The surface this binder covers has two main parts: a short helix with an exposed phenylalanine and flanking loops, and a neighboring patch of strands beside a proline-containing loop. It belongs to a Por secretion system C-terminal sorting domain-containing protein from Prolixibacteraceae. Every structure and binding outcome here comes from computation, not experiment.

Target sequence: MMYEAPFKSVLIVSPNPTSGETTVSIEPEVTKDEFLKSTSTETTLDENTEWDIEVYDNMQSLKLKKQKLKGKSTRIGTQSWKEGVYMVRVKYNGEILTGKLIVK

Starting 94-residue minibinder: HIGSLKGAKFLLRVGMRILREQFEEVIGDDDKLWVEVLTELDEIDDIALKKLKSPKLRLKVIRLLKRIVKNVKISKSNAVSTARKIKREFRAIN

The two are predicted to dock like this:
């Protein structure tokens, strides 16, 4: 039981699908059980922790890379990207977080 | 807390993420199916968020989302129809 351990984080991409700009955010993980009980307590992410983001297209080619980001989110412009499914990969606090981004 | 718009928005975001994960579990690597389902989920999010702004509907939105997250049964063959049924349920909140 790890009450003093760092909270796990999850990746949120919104809007998704997007036809232009989207925001990739890091948020504390809330489990299904916690959600169902309405016991979610807001947890504070360390907004000074540096993090990296990469976005890959459906051919696994790198479309975007940003490093040493701070804060809990970054904006991604997709206006010039082909429609399709992209893989978002974030390195944060020793964790690899992944998500899908749909460009339409 | 659920009564405030800020707290309700947080719960909506969490619940929609959990629901999305339940769909992802059955869809796997079927990108065409995933695009269809994500499109429906985005519409559900928009409908739910608009209704969440109403104090009278706010709790109904969160209660419906909790019921869905707890009980939904999703298969690859019914994923799109299930997402569309969920969308109709949120549209029906009055």
């Amino acid at each position: 039981m790890m009450y003093e351990a760092p909270f796990k984080s999850v990746l949120i991409v919104s809007p998704n699908p997007t036809s232009g700009e989207t925001t990739v955010s890091i948020e504390p993980e809330v489990t299904k059980d916690e959600f169902l009980k309405s016991t979610s307590t807001e947890t504070t992410l360390d907004e000074n922790t540096e993090w990296d983001i990469e976005v890959y297209d459906n051919m696994q080619s790198l479309k975007l890379k940003k490093q040493k980001l701070k804060g809990k989110s970054t904006r991604i412009g997709t206006q010039s990207w082909k429609e399709g499914v992209y893989m978002v990969r974030v390195k944060y606090n020793g964790e690899i977080l992944t998500g899908k981004l749909i460009v339409k | 807390h659920i009564g405030s718009l800020k707290g309700a928005k947080f719960l909506l975001r969490v619940g929609m993420r959990i629901l999305r994960e339940q769909f992802e579990e059955v869809i796997g690597d079927d990108d065409k199916l995933w695009v269809e389902v994500l499109t429906e989920l985005d519409e559900i999010d928009d409908i739910a968020l608009k209704k969440l702004k109403s104090p009278k509907l706010r709790l109904k939105v969160i209660r419906l989302l909790k019921r869905i997250v707890k009980n939904v049964k999703i298969s690859k063959s019914n994923a799109v129809s299930t997402a569309r049924k969920i969308k109709r349920e949120f549209r029906a909140i009055n």

Binder helices 1 and 3 meet around the target's K32, F35 and L36, while helix 2 lies across its P17, K100 and I102. Each mutant is made from, and compared with, the best design so far, called the parent sequence. Edits carry forward only when the mutant improves on it.

## Mutant 1: I18→Y/K66→D

Binder I18 rests against target K32 and F35, while binder K66 contacts target F35 and L36 and hydrogen-bonds to S38. The predicted binding outlook for I18→Y/K66→D is likely negative. The mutant cannot be placed reliably on the target. Crowding by tyrosine or loss of lysine's long reach could be responsible, but the edits cannot be separated.

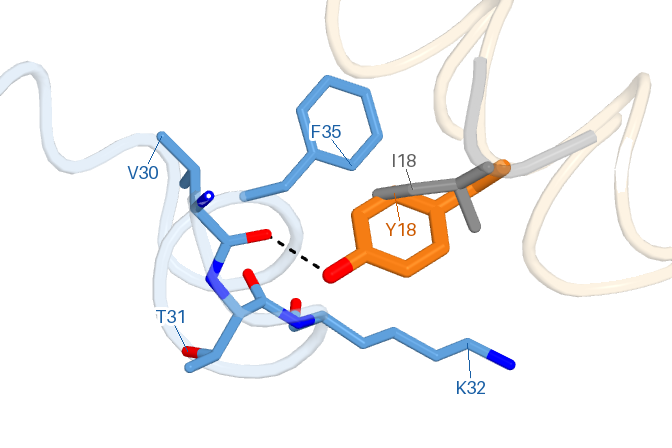
I18→Y near target V30, T31, K32 and F35, with the old side chain gray, the new one orange and target residues blue. Only one of the repeated predictions is pictured each time, with dashes for its possible hydrogen bonds; only those that persist from model to model count as bonds in the text.

## Mutant 2: G15→I/Q22→Y

On binder helix 1, G15 grazes target F35 and Q22 just reaches target K32. Binding under G15→I/Q22→Y is predicted to be impaired. No dependable bound arrangement emerges. Both edits add bulk beside the target helix, so one or both may simply not fit.

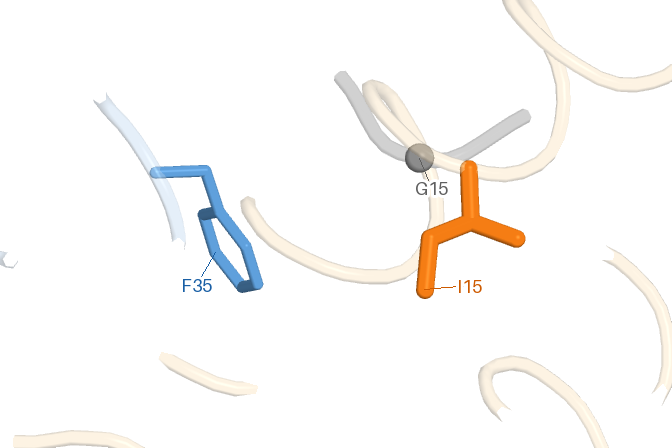
G15→I beside target F35.

## Mutant 3: V14→M

Binder V14, on helix 1, sits against target V30 and F35. Modeled here is V14→M, and it appears to leave binding unaffected. Methionine keeps target V30 and trades F35 for E27. Binder I2 and F10 pick up target T39 and T41, respectively, while binder K66 loses its hydrogen bond to target S38, so gains and losses may cancel.

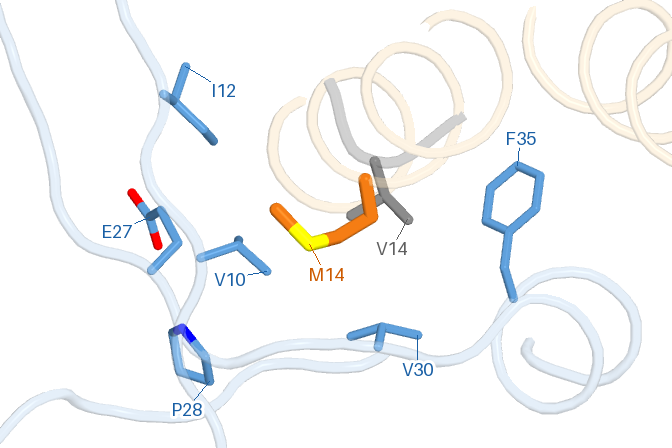
V14→M among target V10, I12, E27, P28, V30 and F35.

## Mutant 4: K50→A

Binder K50, on helix 2, has no lasting contact with the target. Per the prediction, K50→A appears to be neutral. Alanine makes none either, as expected for a position outside the interface.

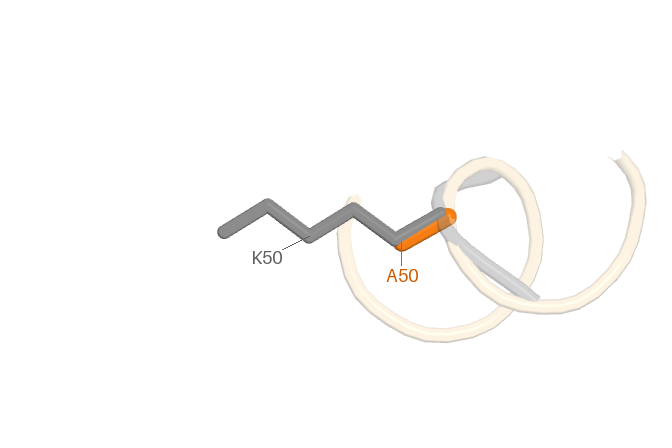
K50→A, with no target residue close enough to draw.

## Mutant 5: K70→R

Binder K70, on helix 3, leans on target L36. The computed binding outlook for K70→R is likely neutral. Arginine keeps that contact, probably because it offers a similar aliphatic stalk and the same charge.

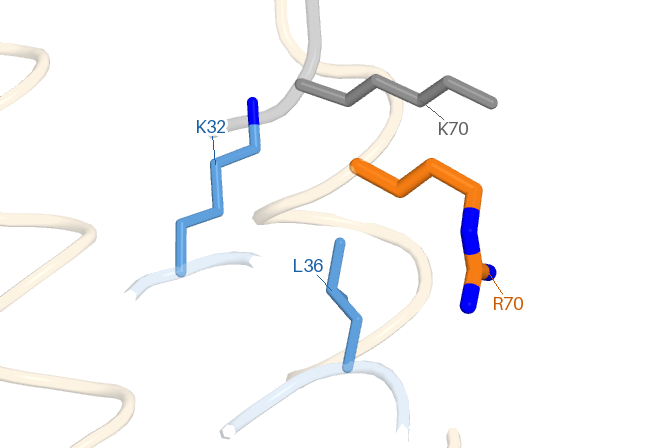
K70→R near target K32 and L36.

## Mutant 6: V69→Q

Binder V69, on helix 3, nestles against target K32 and F35. Under V69→Q, predicted binding is impaired. The modeled complex is too uncertain to read contacts from. A longer side chain with a polar amide plausibly suits this spot beside an aromatic ring less well than compact valine.

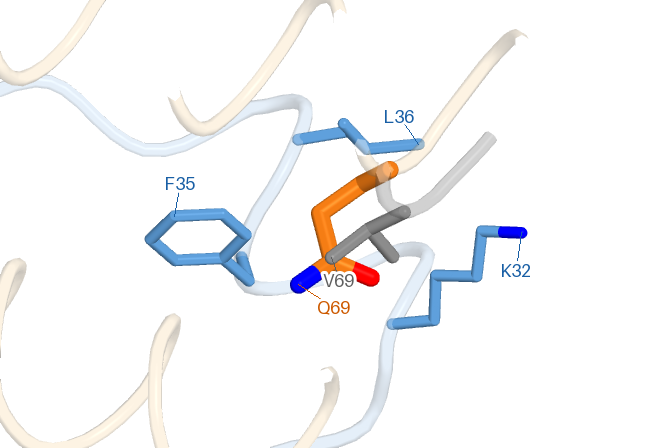
V69→Q near target K32, F35 and L36.

## Mutant 7: V69→F

The same binder valine, touching target K32 and F35, now becomes phenylalanine. As modeled, V69→F appears to impair binding. Again there is no trustworthy placement. Together with the glutamine result, this suggests that hydrophobicity alone is insufficient and that valine's small, branched shape matters.

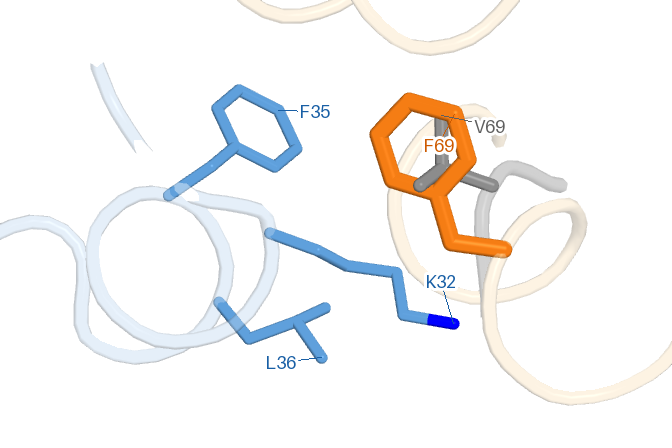
V69→F near target K32, F35 and L36.

## Mutant 8: L38→F/D42→N

On binder helix 2, L38 contacts target I102 and D42 contacts target P17. Per the calculation, L38→F/D42→N appears to boost binding greatly, and this mutant becomes the parent sequence.

Binder F38 only brushes target N16 and P17, while binder N42 lies against target P15 and hydrogen-bonds to the P17 backbone. Binder W34 also gains contacts with target N16 and I102. Unlike charged aspartate, asparagine can donate a hydrogen bond to a backbone carbonyl, and the new ring may help seat W34. Neither edit is tested alone, so the credit belongs to the pair.

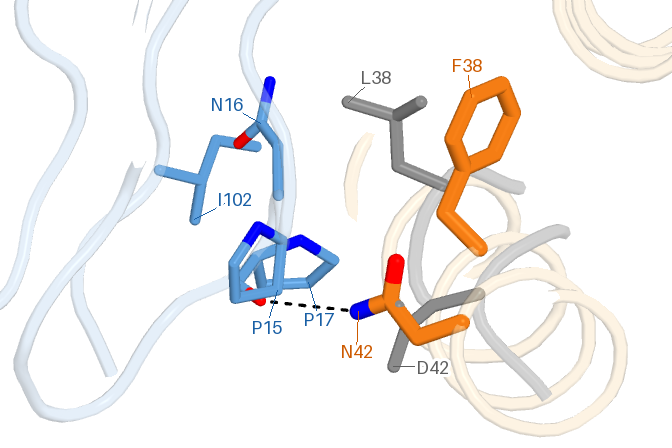
L38→F/D42→N with target P15, N16, P17 and I102.

## Mutant 9: K66→Q

Binder K66 runs along target F35 and L36 and hydrogen-bonds to the S38 backbone. Binding under K66→Q is predicted to be preserved. Glutamine still touches target F35 and hydrogen-bonds to the backbone of both F35 and S38. A fairly long hydrogen-bond donor seems sufficient here, without the positive charge.

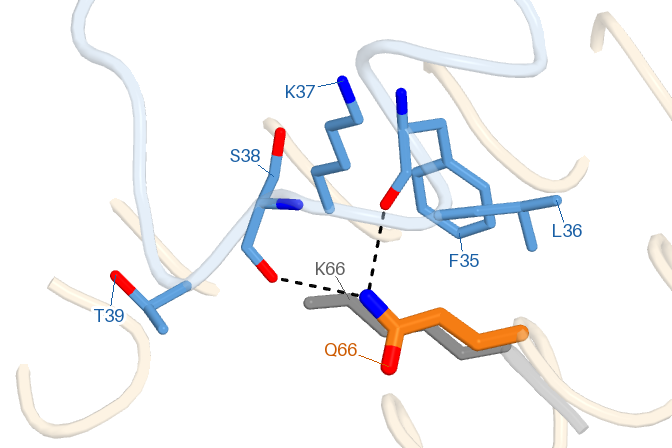
K66→Q alongside target F35, L36, K37, S38 and T39.

## Mutant 10: F10→I

In the parent sequence, F10 on binder helix 1 contacts target V30 and T43. What is modeled is F10→I, and it appears to leave binding unaffected. Isoleucine meets target T41 instead, and binder V69 gains target L36. This target loop may accommodate hydrophobic side chains of several shapes.

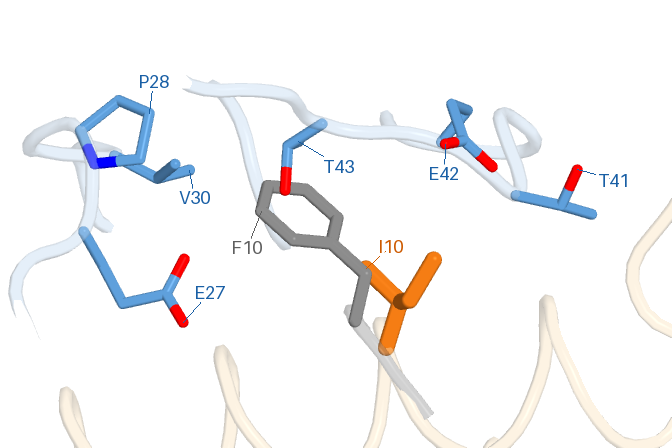
F10→I among target E27, P28, V30, T41, E42 and T43.

## Mutant 11: K70→G

This edit removes the binder side chain that rests on target L36. Per the model, K70→G appears to be neutral for binding. Glycine retains only glancing contact with target K32 and L36. With both arginine and glycine tolerated, the side chain here probably contributes little.

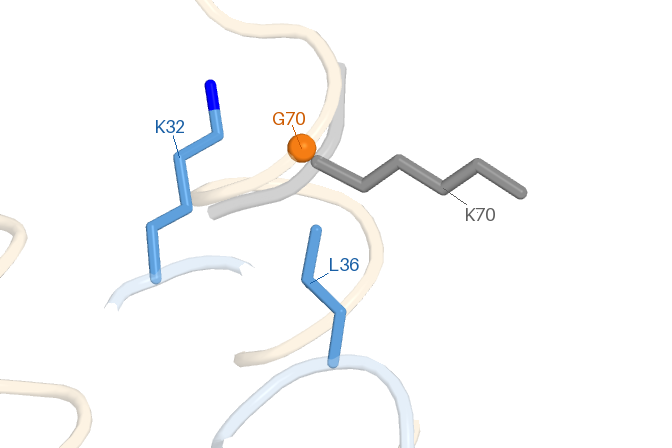
K70→G near target K32 and L36.

## Mutant 12: V35→G

Binder V35, on helix 2, presses against target I102. The predicted binding outlook for V35→G is likely negative. Glycine only skims target P17, I102 and K104. The likely cost is lost hydrophobic contact, and glycine's flexibility may also loosen the helix.

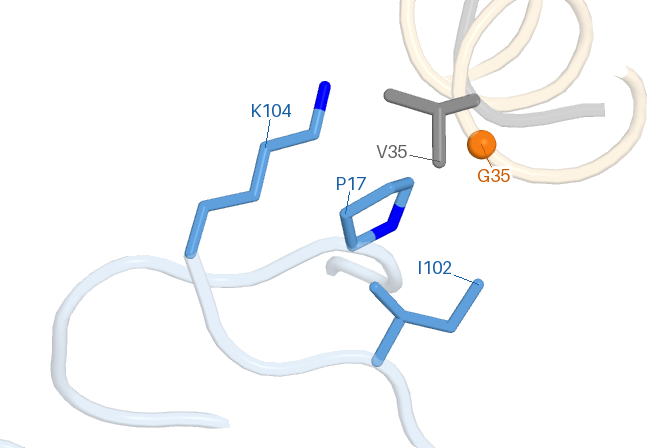
V35→G near target P17, I102 and K104.

## Mutant 13: F38→Y

Binder F38 lightly touches target N16 and P17, and this edit adds a hydroxyl to its ring. Predicted binding under F38→Y is severely impaired. Tyrosine settles onto target P17, while binder W34 loses target N16 and P17. Binder R13 also loses its proximity to the like-charged target K72, which evidently does not compensate. The hydroxyl may be hard to accommodate, shifting the ring at tryptophan's expense.

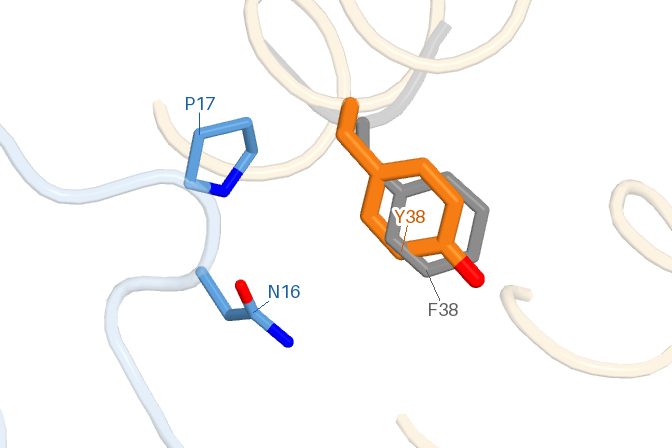
F38→Y beside target N16 and P17.

## Mutant 14: V35→Q

Binder V35, in contact with target I102, now becomes glutamine. In the model, V35→Q appears to impair binding. Glutamine still reaches I102, so the contacts alone do not explain this. Taken with glycine, it suggests that the target's isoleucine prefers a nonpolar side chain as its partner.

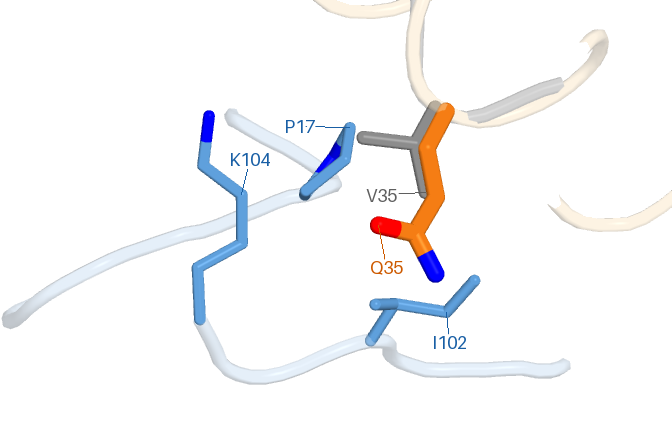
V35→Q near target P17, I102 and K104.

## Mutant 15: G7→N

Binder G7, early in helix 1, makes faint contact with target T41. Per the prediction, G7→N appears to boost binding, and the edit joins the parent sequence. Asparagine only grazes target E42. Binder F10 gains contact with that glutamate, while binder N42 loses target P15. These small shifts offer no clear explanation, though replacing glycine may steady the helix.

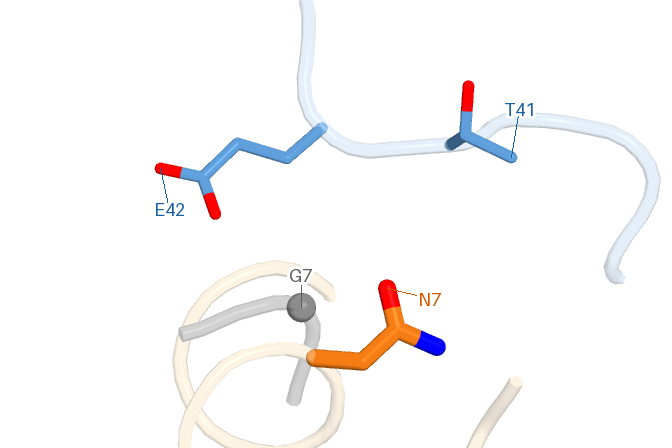
G7→N beside target T41 and E42.

## Mutant 16: D45→N

Binder D45, on helix 2, just reaches target S14. The computed binding outlook for D45→N is likely neutral. Asparagine has no persistent target contact, and binder R20 gains a hydrogen bond to the target's N16 backbone. Position 45 seems too peripheral for its charge to matter much.

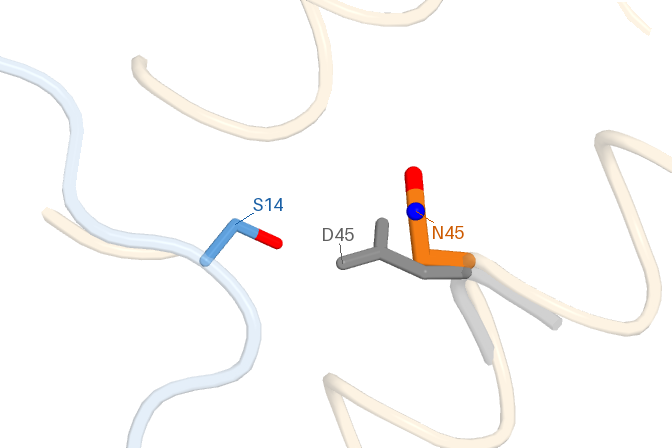
D45→N near target S14.

## Mutant 17: K6→R

Binder K6, on helix 1, has marginal contact with target E42. Modeled in this case is K6→R, and binding is predicted to be preserved. Arginine forms a salt bridge with target E42 but also approaches the positive target K72, so attraction and repulsion may offset each other. Binder V35 additionally picks up target K104.

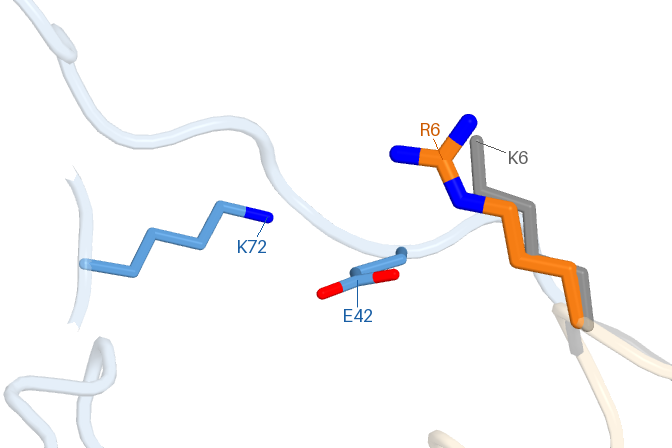
K6→R with target E42 and K72.

## Mutant 18: L41→F

Binder L41, on helix 2, makes no sustained contact with the target. Binding under L41→F is predicted to be improved, and the edit is kept.

Phenylalanine does not engage the target either. Elsewhere, binder F10 gains target P28 and V30, and binder R20 hydrogen-bonds to the target's N16 backbone. The effect is presumably indirect, perhaps through how the binder's helices fit together. The same R20 bond appears in the neutral D45→N mutant, so it is unlikely to be the whole explanation.

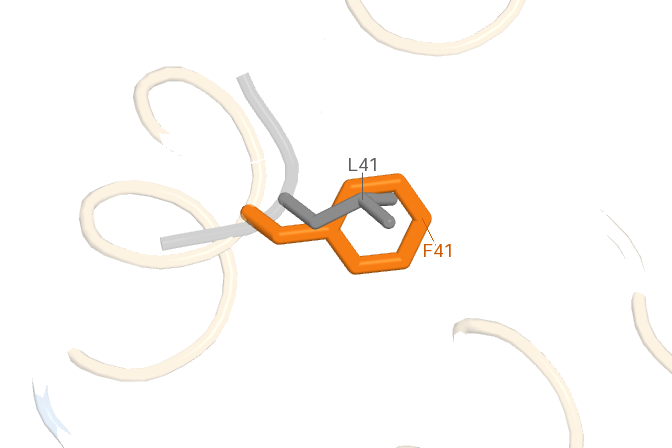
L41→F, with no target residue close enough to draw.

## What the predictions favor

The best design overall carries G7→N/L38→F/L41→F/D42→N. Its predicted binding is far better than the starting design's, and its interface is modeled with confidence.

Final sequence: HIGSLKNAKFLLRVGMRILREQFEEVIGDDDKLWVEVFTEFNEIDDIALKKLKSPKLRLKVIRLLKRIVKNVKISKSNAVSTARKIKREFRAIN

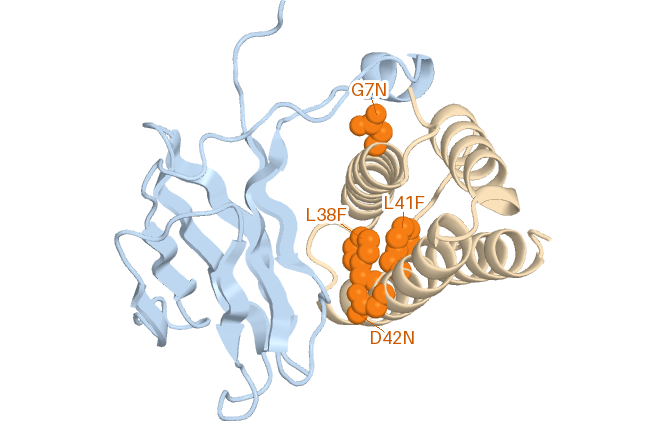
The final complex, with the target pale blue, the binder pale orange and side chains that differ from the start as orange spheres.

Around target F35, the predictions favor keeping a close-fitting aliphatic surface, formed by binder L11, V14, I18, L65 and V69. Position 14 accepts methionine, but position 69 prefers valine to either larger replacement. Nearby, binder position 66 works with lysine or glutamine, both long hydrogen-bond donors, and position 70 is permissive.

At the target's P15 to P17 loop and the adjacent strand, they favor binder W34, nonpolar V35 against target I102, and F38 paired with N42, whose amide can bond to the loop's backbone. Polar contacts border this patch: binder D31 forms a salt bridge with target K100, and binder T39 hydrogen-bonds to target K104.

On binder helix 1, the favored design keeps a hydrophobic residue at position 10, R13 in salt bridges with target E27 and E42, and R17 against target V10 and I12, although neither arginine is varied. Asparagine at binder position 7 and phenylalanine at 41 are favored despite little or no direct contact.

The binder changes the predictions argue against are tyrosine at 38 above all, glycine or glutamine at 35, glutamine or phenylalanine at 69, and the pairs I18→Y/K66→D and G15→I/Q22→Y beside the target helix.